Biochemist: Which surface of the Selenomonas YjcQ protein does this minibinder cover?

The target is: MSKDDYHVLAYQLLSYLYDCLRRGEAPDVEQVYWNEAHAAVKVNERYWNYVLKHLADDGYIEGLSFVSVLGRLNAQPRITEAVNITPKGIDYLEENSSMKKAYRVIKGIKDIIPGA

The starting binder is: SIEAWAKTLTDDESRENMRNLAADQLKLLRMKPTPAREAELERIESIWYKIKAEYDRQQKARGLQ

Computed backbone of the complex, before any changes:
Amino acid sequence: MSKDDYHVLAYQLLSYLYDCLRRGEAPDVEQVYWNEAHAAVKVNERYWNYVLKHLADDGYIEGLSFVSVLGRLNAQPRITEAVNITPKGIDYLEENSSMKKAYRVIKGIKDIIPGA
Amino acid sequence: SIEAWAKTLTDDESRENMRNLAADQLKLLRMKPTPAREAELERIESIWYKIKAEYDRQQKARGLQ
């Protein structure tokens, strides 16, 4: 799975927001806006904004909306202090880890798995 | 469409003000989201709402040309 895959990008952002929530820390919104880390994995701003828009529209992220700006073809992201993962976003993270949990239960191994 | 309407105005100052307002809006969107930034964004959005309302009123007066 390449680093610019949609589901990889979505999982990484939601995991970051969830980590902030669990630690009682506000997310650094500069990490949520398109930045040099996205450019480094060849994710352009239009594609990143596509990821953001669909995660917000699908109900995985709150405190994130899109607004029209005169002279711009595409709506621009508006991130607020309330930016956060939703319970639906947490369910998304669980779905990606559920097969690992099922395999652990079947084998009867009680080892703790990081990221579960 | 608002850009097109702005070009029908005889007043270059009004067109420049609209472009400056849009530039301010974009700058604020990319700033850290403090309560002050949110208040300023809400003020700018209110101004756009009034401009759109005036634009719509003028279109009705023209018979939806």

Structural biologist: Mostly strands and loops. The binder's second and third helices meet a hydrophobic stretch of the target around Val67, Val69 and Leu70, and a charged patch around Arg78 and Glu81. Nothing here is measured in a lab: structures and outcomes alike are computed. Each round edits the incumbent, the best binder so far.

Biochemist: Round one puts valine in place of Leu26 and threonine in place of Glu45. Does that variant bind worse than the starting design?

Structural biologist: No, it's predicted to bind far better, and becomes the incumbent. Position 26, on helix two, shifts from target Gln76 to Val69, a natural hydrophobic partner. Position 45, on helix three, gives up a salt bridge to target Arg78 and just grazes Leu70. Binder Gln25 gains hydrogen bonds to the backbone of target Ser68 and Leu70, while binder Glu3 and Met18 lose their contacts. The helices may be settling differently, but neither edit can claim the credit alone.

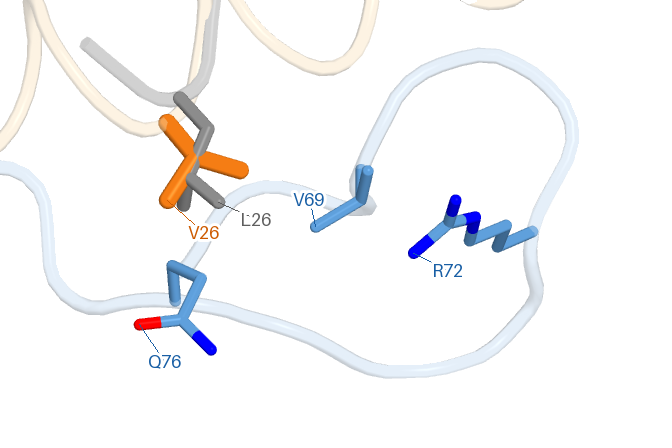
Valine in place of Leu26 near target Val69, Arg72 and Gln76, with the old side chain gray, the new one orange and target residues blue. Only one of the repeated predictions is pictured each time, with dashes for its possible hydrogen bonds; the text goes by what most predictions agree on, which may be fewer bonds.

Biochemist: Next come tryptophan in place of Leu21, glycine in place of Ala22, serine in place of Pro35 and isoleucine in place of Thr45. Should I worry about binding?

Structural biologist: Yes, it's predicted to worsen sharply, with no reliable placement of the binder. In the incumbent, Ala22 rests against target Leu70, Leu21 and Thr45 brush it, and Pro35 meets target Glu81. Glycine could remove packing and loosen helix two, but four edits share the blame.

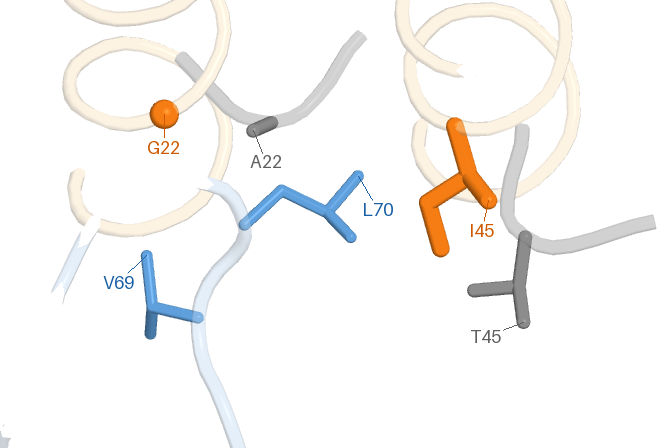
Glycine in place of Ala22 and isoleucine in place of Thr45, with target Val69 and Leu70.

Biochemist: Does glutamine in place of Leu29, with arginine in place of Pro35, make a stronger binder?

Structural biologist: No, a much weaker one is predicted, and its position is uncertain. Leu29 packs against target Val67 and Arg78, and its backbone hydrogen-bonds to Tyr33. A polar amide may suit that spot poorly, though Pro35's contact with target Glu81 is also at stake.

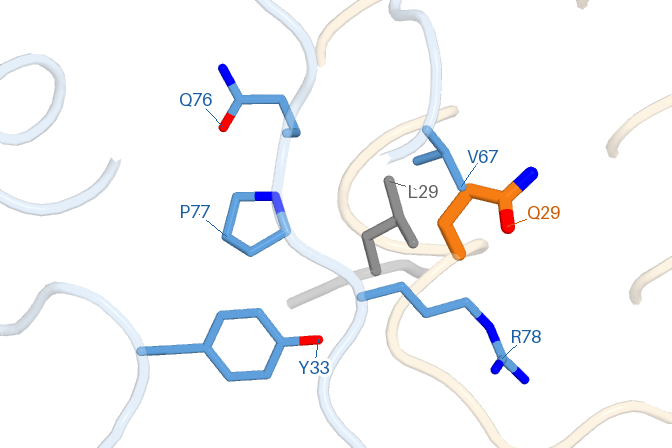
Glutamine in place of Leu29, with target Tyr33, Val67 and Arg78.

Biochemist: Is lysine in place of Leu29, with histidine in place of Arg30, worse than the incumbent?

Structural biologist: Yes, far worse in the prediction, with no trustworthy complex. Lysine would bring positive charge beside target Arg78. Histidine, shorter and mostly neutral, would struggle to reproduce Arg30's packing on target Tyr33 and salt bridge to the target's Glu45. Either could hurt.

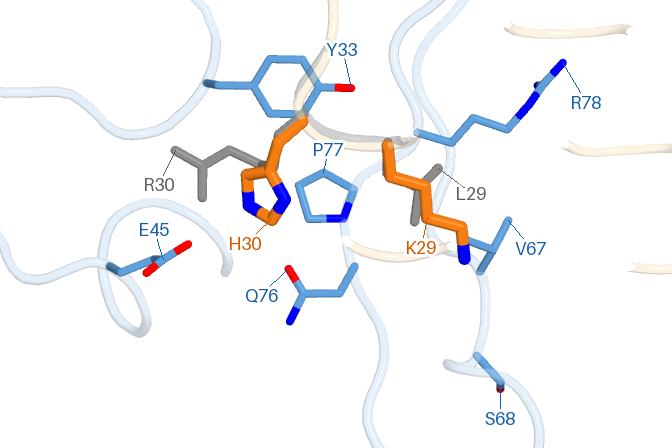
Lysine in place of Leu29 and histidine in place of Arg30, laid onto the earlier design's pose, with target Tyr33, Glu45, Val67 and Arg78.

Biochemist: Could isoleucine in place of Asn17 and tyrosine in place of Trp48 wreck binding?

Structural biologist: Yes, predicted binding falls steeply, and no clear pose emerges. Asn17 has no lasting target contact, whereas Trp48, on helix three, covers target Leu70 and Gly71. I suspect the smaller ring offers too little surface.

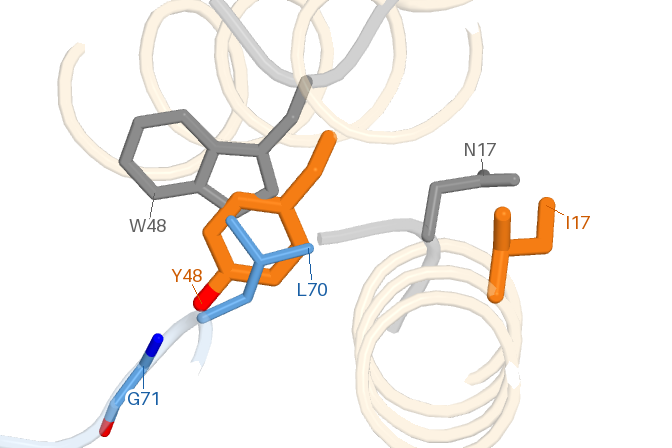
Tyrosine in place of Trp48 and isoleucine in place of Asn17, with target Leu70 and Gly71.

Biochemist: Is binding stronger with glutamate in place of Gln25 and glutamine in place of Pro35?

Structural biologist: No, it's expected to be far weaker, with the docking unresolved. Gln25 packs against target Val69 and Leu70 and hydrogen-bonds to the backbone at Ser68 and Leu70. Glutamate has a similar shape but cannot donate to a backbone carbonyl, which may matter more than replacing the proline beside target Glu81.

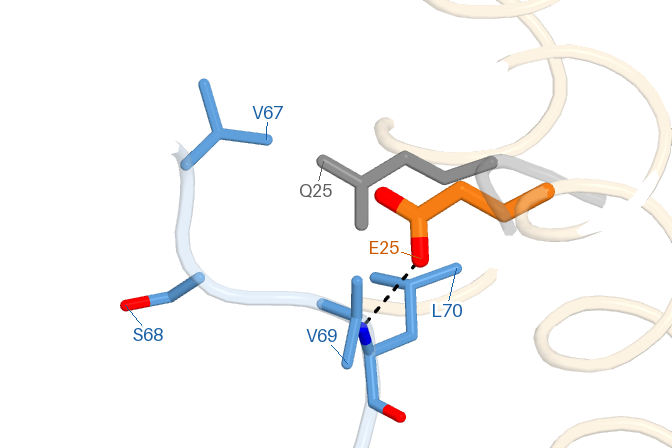
Glutamate in place of Gln25, with target Ser68, Val69 and Leu70.

Biochemist: Are we worse off with valine in place of Ala22 and glutamate in place of Arg37?

Structural biologist: Yes, predicted binding is much worse, without a dependable pose. Branched valine may crowd target Leu70, where alanine fits. Arg37, on helix three, sits near the like charge of target Arg78, so glutamate looks attractive, but it would probably forfeit arginine's hydrogen bond to the backbone of target Ile79.

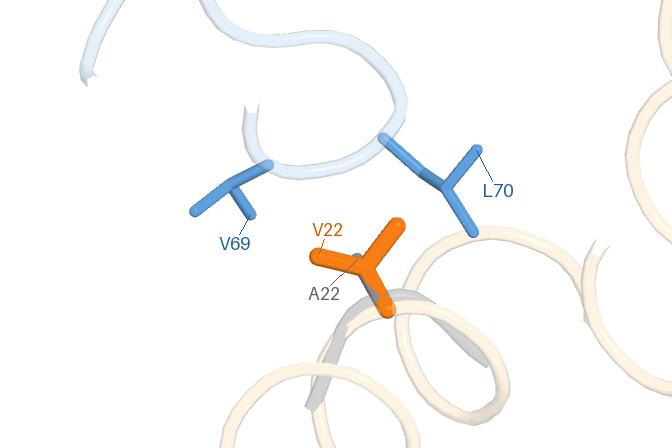
Valine in place of Ala22, laid onto the earlier design's pose, with target Val69 and Leu70.

Biochemist: Should glycine in place of Gln25 and glutamine in place of Arg30 worry me?

Structural biologist: Yes, a large loss is predicted, and the binder finds no convincing position. Glycine has no side chain to bond with the target backbone at Ser68 and Leu70, and neutral glutamine cannot form a salt bridge with target Glu45. Both losses could contribute.

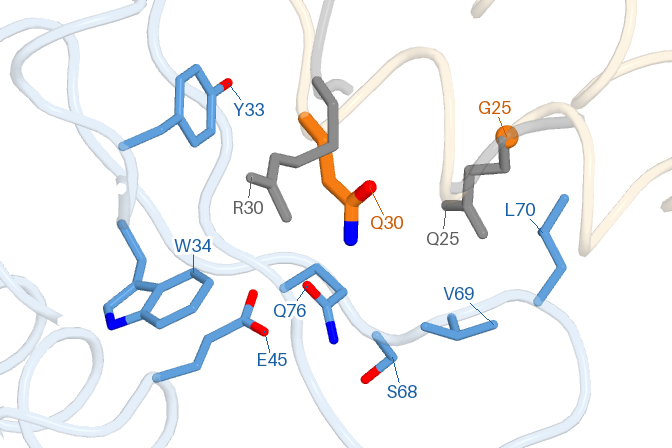
Glycine in place of Gln25 and glutamine in place of Arg30, laid onto the earlier design's pose, with target Tyr33, Glu45, Ser68 and Leu70.

Biochemist: Do phenylalanine in place of Leu29 and aspartate in place of Thr34 strengthen binding?

Structural biologist: No, the computed binding is far weaker. Phe29 still packs against target Val67 and Arg78, but its backbone bonds to Ile79 instead of Tyr33. Binder Gln25 loses its bond to target Ser68 and its packing on Val69, so the ring may displace helix two. In the loop, Asp34 loses threonine's faint contact with target Glu81, whose charge might repel it.

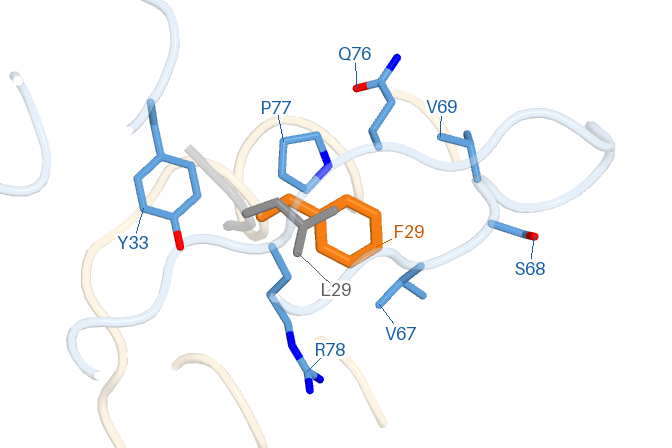
Phenylalanine in place of Leu29, with target Tyr33, Val67, Ser68 and Arg78.

Biochemist: Is the variant with lysine in place of Pro35 and serine in place of Thr45 a worse binder?

Structural biologist: No, it's predicted to be comparable, so the incumbent stays. Lys35 loses proline's contact with target Glu81 and forms no lasting salt bridge, while Ser45 grazes target Leu70 as threonine does. Proline thus seems dispensable, which points toward the accompanying edits in earlier rounds that replace it.

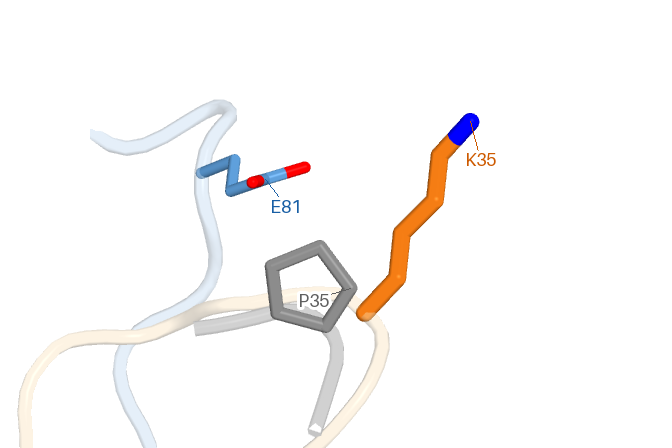
Lysine in place of Pro35, with target Glu81.

Biochemist: Is there reason to fear phenylalanine in place of Trp5 and lysine in place of Thr45?

Structural biologist: Yes, binding is expected to drop a long way, and the pose is undetermined. Trp5, on helix one, makes no steady target contact, though it might support the fold. Lysine puts a long, charged chain where threonine skims target Leu70, and where glutamate originally paired with target Arg78. Repulsion is plausible but unproven.

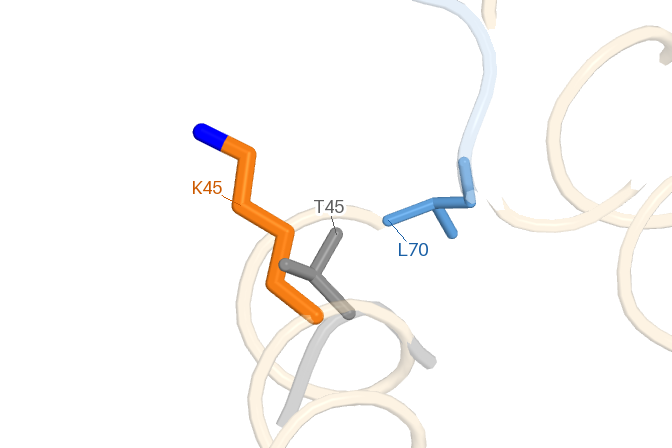
Lysine in place of Thr45, laid onto the earlier design's pose, with target Leu70.

Biochemist: Does leucine in place of Val26, with glutamate in place of Arg30, bind more strongly?

Structural biologist: No, far more weakly by prediction, with no settled arrangement. Restoring leucine may disturb valine's fit against target Val69, and Glu30 on the binder would turn a salt bridge with target Glu45 into a meeting of like charges.

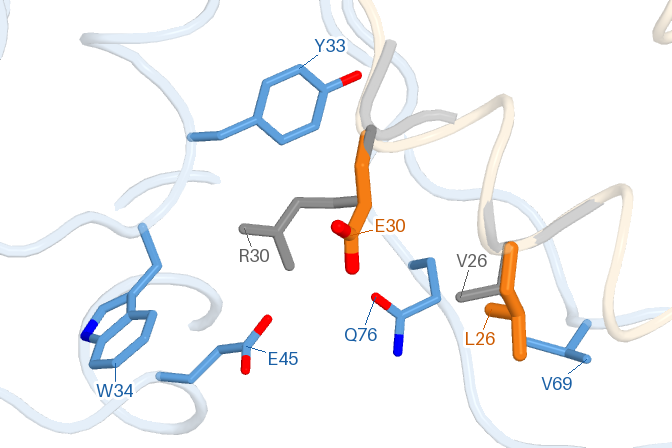
Glutamate in place of Arg30 and leucine in place of Val26, laid onto the earlier design's pose, with target Tyr33, Glu45, Val69 and Gln76.

Biochemist: Does binding suffer with leucine in place of Ala22 and glutamine in place of Arg37?

Structural biologist: Yes, severely in the prediction, which offers no credible pose. Leucine may be too bulky against target Leu70, and glutamine may fall short of the Ile79 backbone that arginine reaches. Both smaller and larger replacements for Ala22 fare badly, though always alongside other edits.

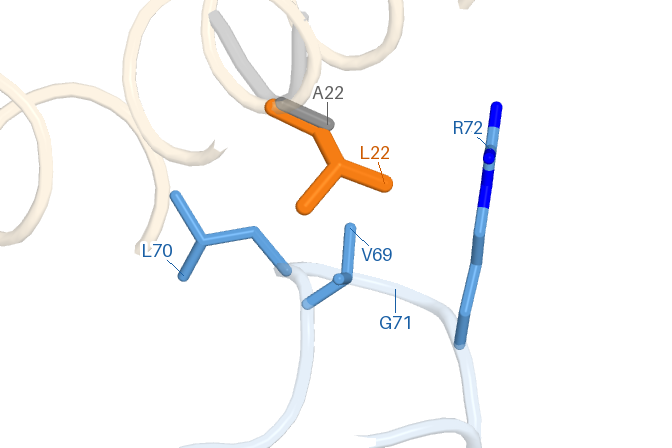
Leucine in place of Ala22, laid onto the earlier design's pose, with target Val69, Leu70 and Gly71.

Biochemist: Now glutamate in place of Ala36, tyrosine in place of Trp48, glutamate in place of Asp56 and lysine in place of Leu64. Should I be worried?

Structural biologist: Yes, predicted binding is far worse. Of these helix-three positions, only 48 holds a target contact before or after. Tyrosine keeps the packing on target Leu70 and exchanges packing on Gly71 for a hydrogen bond to its backbone. Both Tyr48 variants do poorly, suggesting that tryptophan's broad face is worth more.

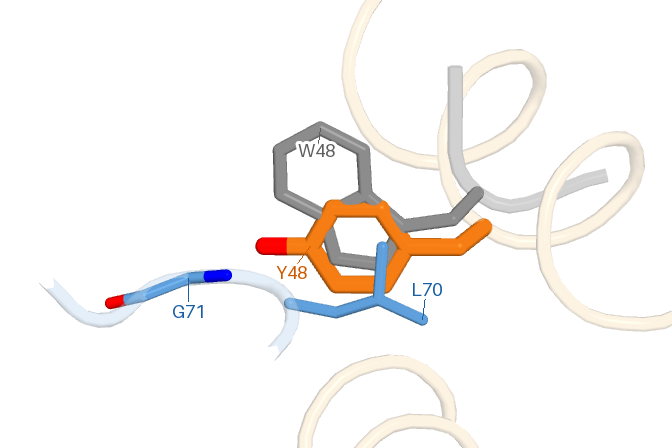
Tyrosine in place of Trp48, with target Leu70 and Gly71.

Biochemist: Do we get a stronger binder with histidine in place of Asn17, glutamate in place of Asp24, threonine in place of Leu28 and lysine in place of Gln58?

Structural biologist: Yes, it's predicted to be stronger, and takes over as incumbent. None of these positions steadily touches the target, before or after. Binder Gln25 even loses its packing on target Val69, as does binder Pro33 on target Ile79. The contacts don't explain this gain.

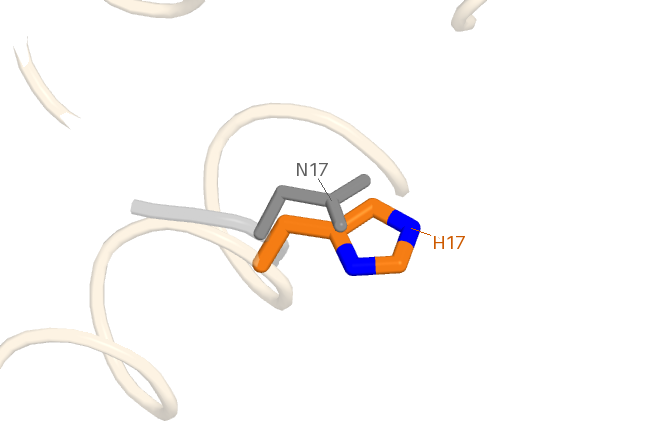
Histidine in place of Asn17, with no target residue close enough to be drawn.

Biochemist: Is glycine in place of Thr34, with glutamate in place of Asp56, worse than that incumbent?

Structural biologist: No, it's predicted to be better, and both edits stay. Gly34 gives up a faint touch on target Glu81, and position 56 still has no steady contact, but binder Arg30 gains a salt bridge to target Glu30. A more flexible loop might allow that, though the two effects can't be separated.

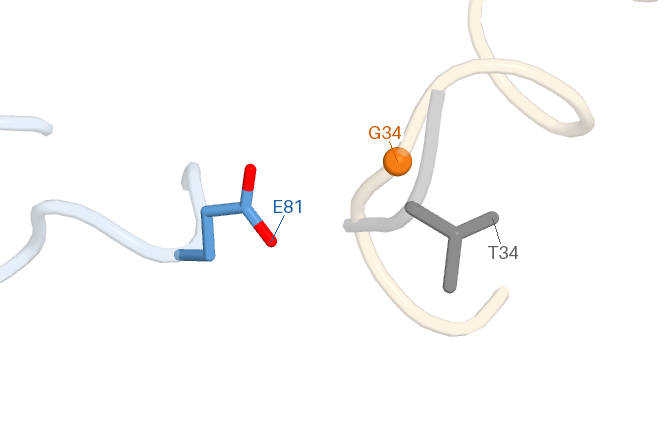
Glycine in place of Thr34, with target Glu81.

Biochemist: Which design comes out best overall?

Structural biologist: That one, predicted to bind far better than the start, with a confidently modelled interface. It carries His17, Glu24, Val26, Thr28, Gly34, Thr45, Glu56 and Lys58.

Its sequence is: SIEAWAKTLTDDESREHMRNLAAEQVKTLRMKPGPAREAELERITSIWYKIKAEYERKQKARGLQ

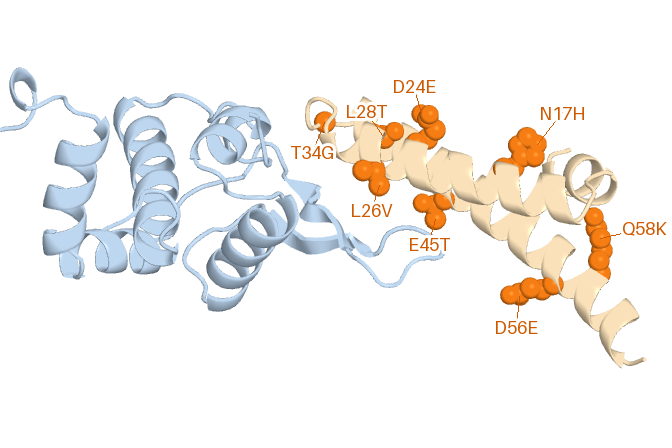
The whole final complex, with the target pale blue, the binder pale orange and side chains that differ from the start as orange spheres.

Biochemist: So what does this target want from a binder?

Structural biologist: The predictions favor closely fitted nonpolar side chains: little Ala22 against target Leu70, Val26 against Val69 and Gln76, Leu29 against Arg78, and broad Trp48 over Leu70 and Gly71. Binder Pro33 rests on target Val29, Thr80 and Glu81.

For polar contacts, they favor Gln25's amide along the target backbone at Ser68 and Leu70, and a long, positive Arg30 reaching target Glu30, Tyr33 and Trp34. Binder Arg37 bonds to the backbone of target Ile79, and binder Glu38 pairs with target Arg78. A small hydroxyl side chain suits binder position 45, and position 35 tolerates lysine.

The predictions argue against resizing binder position 22, putting polar or aromatic groups at 29, shrinking 48, or giving up Gln25 or either arginine. Since the edits come in groups, each preference remains an inference.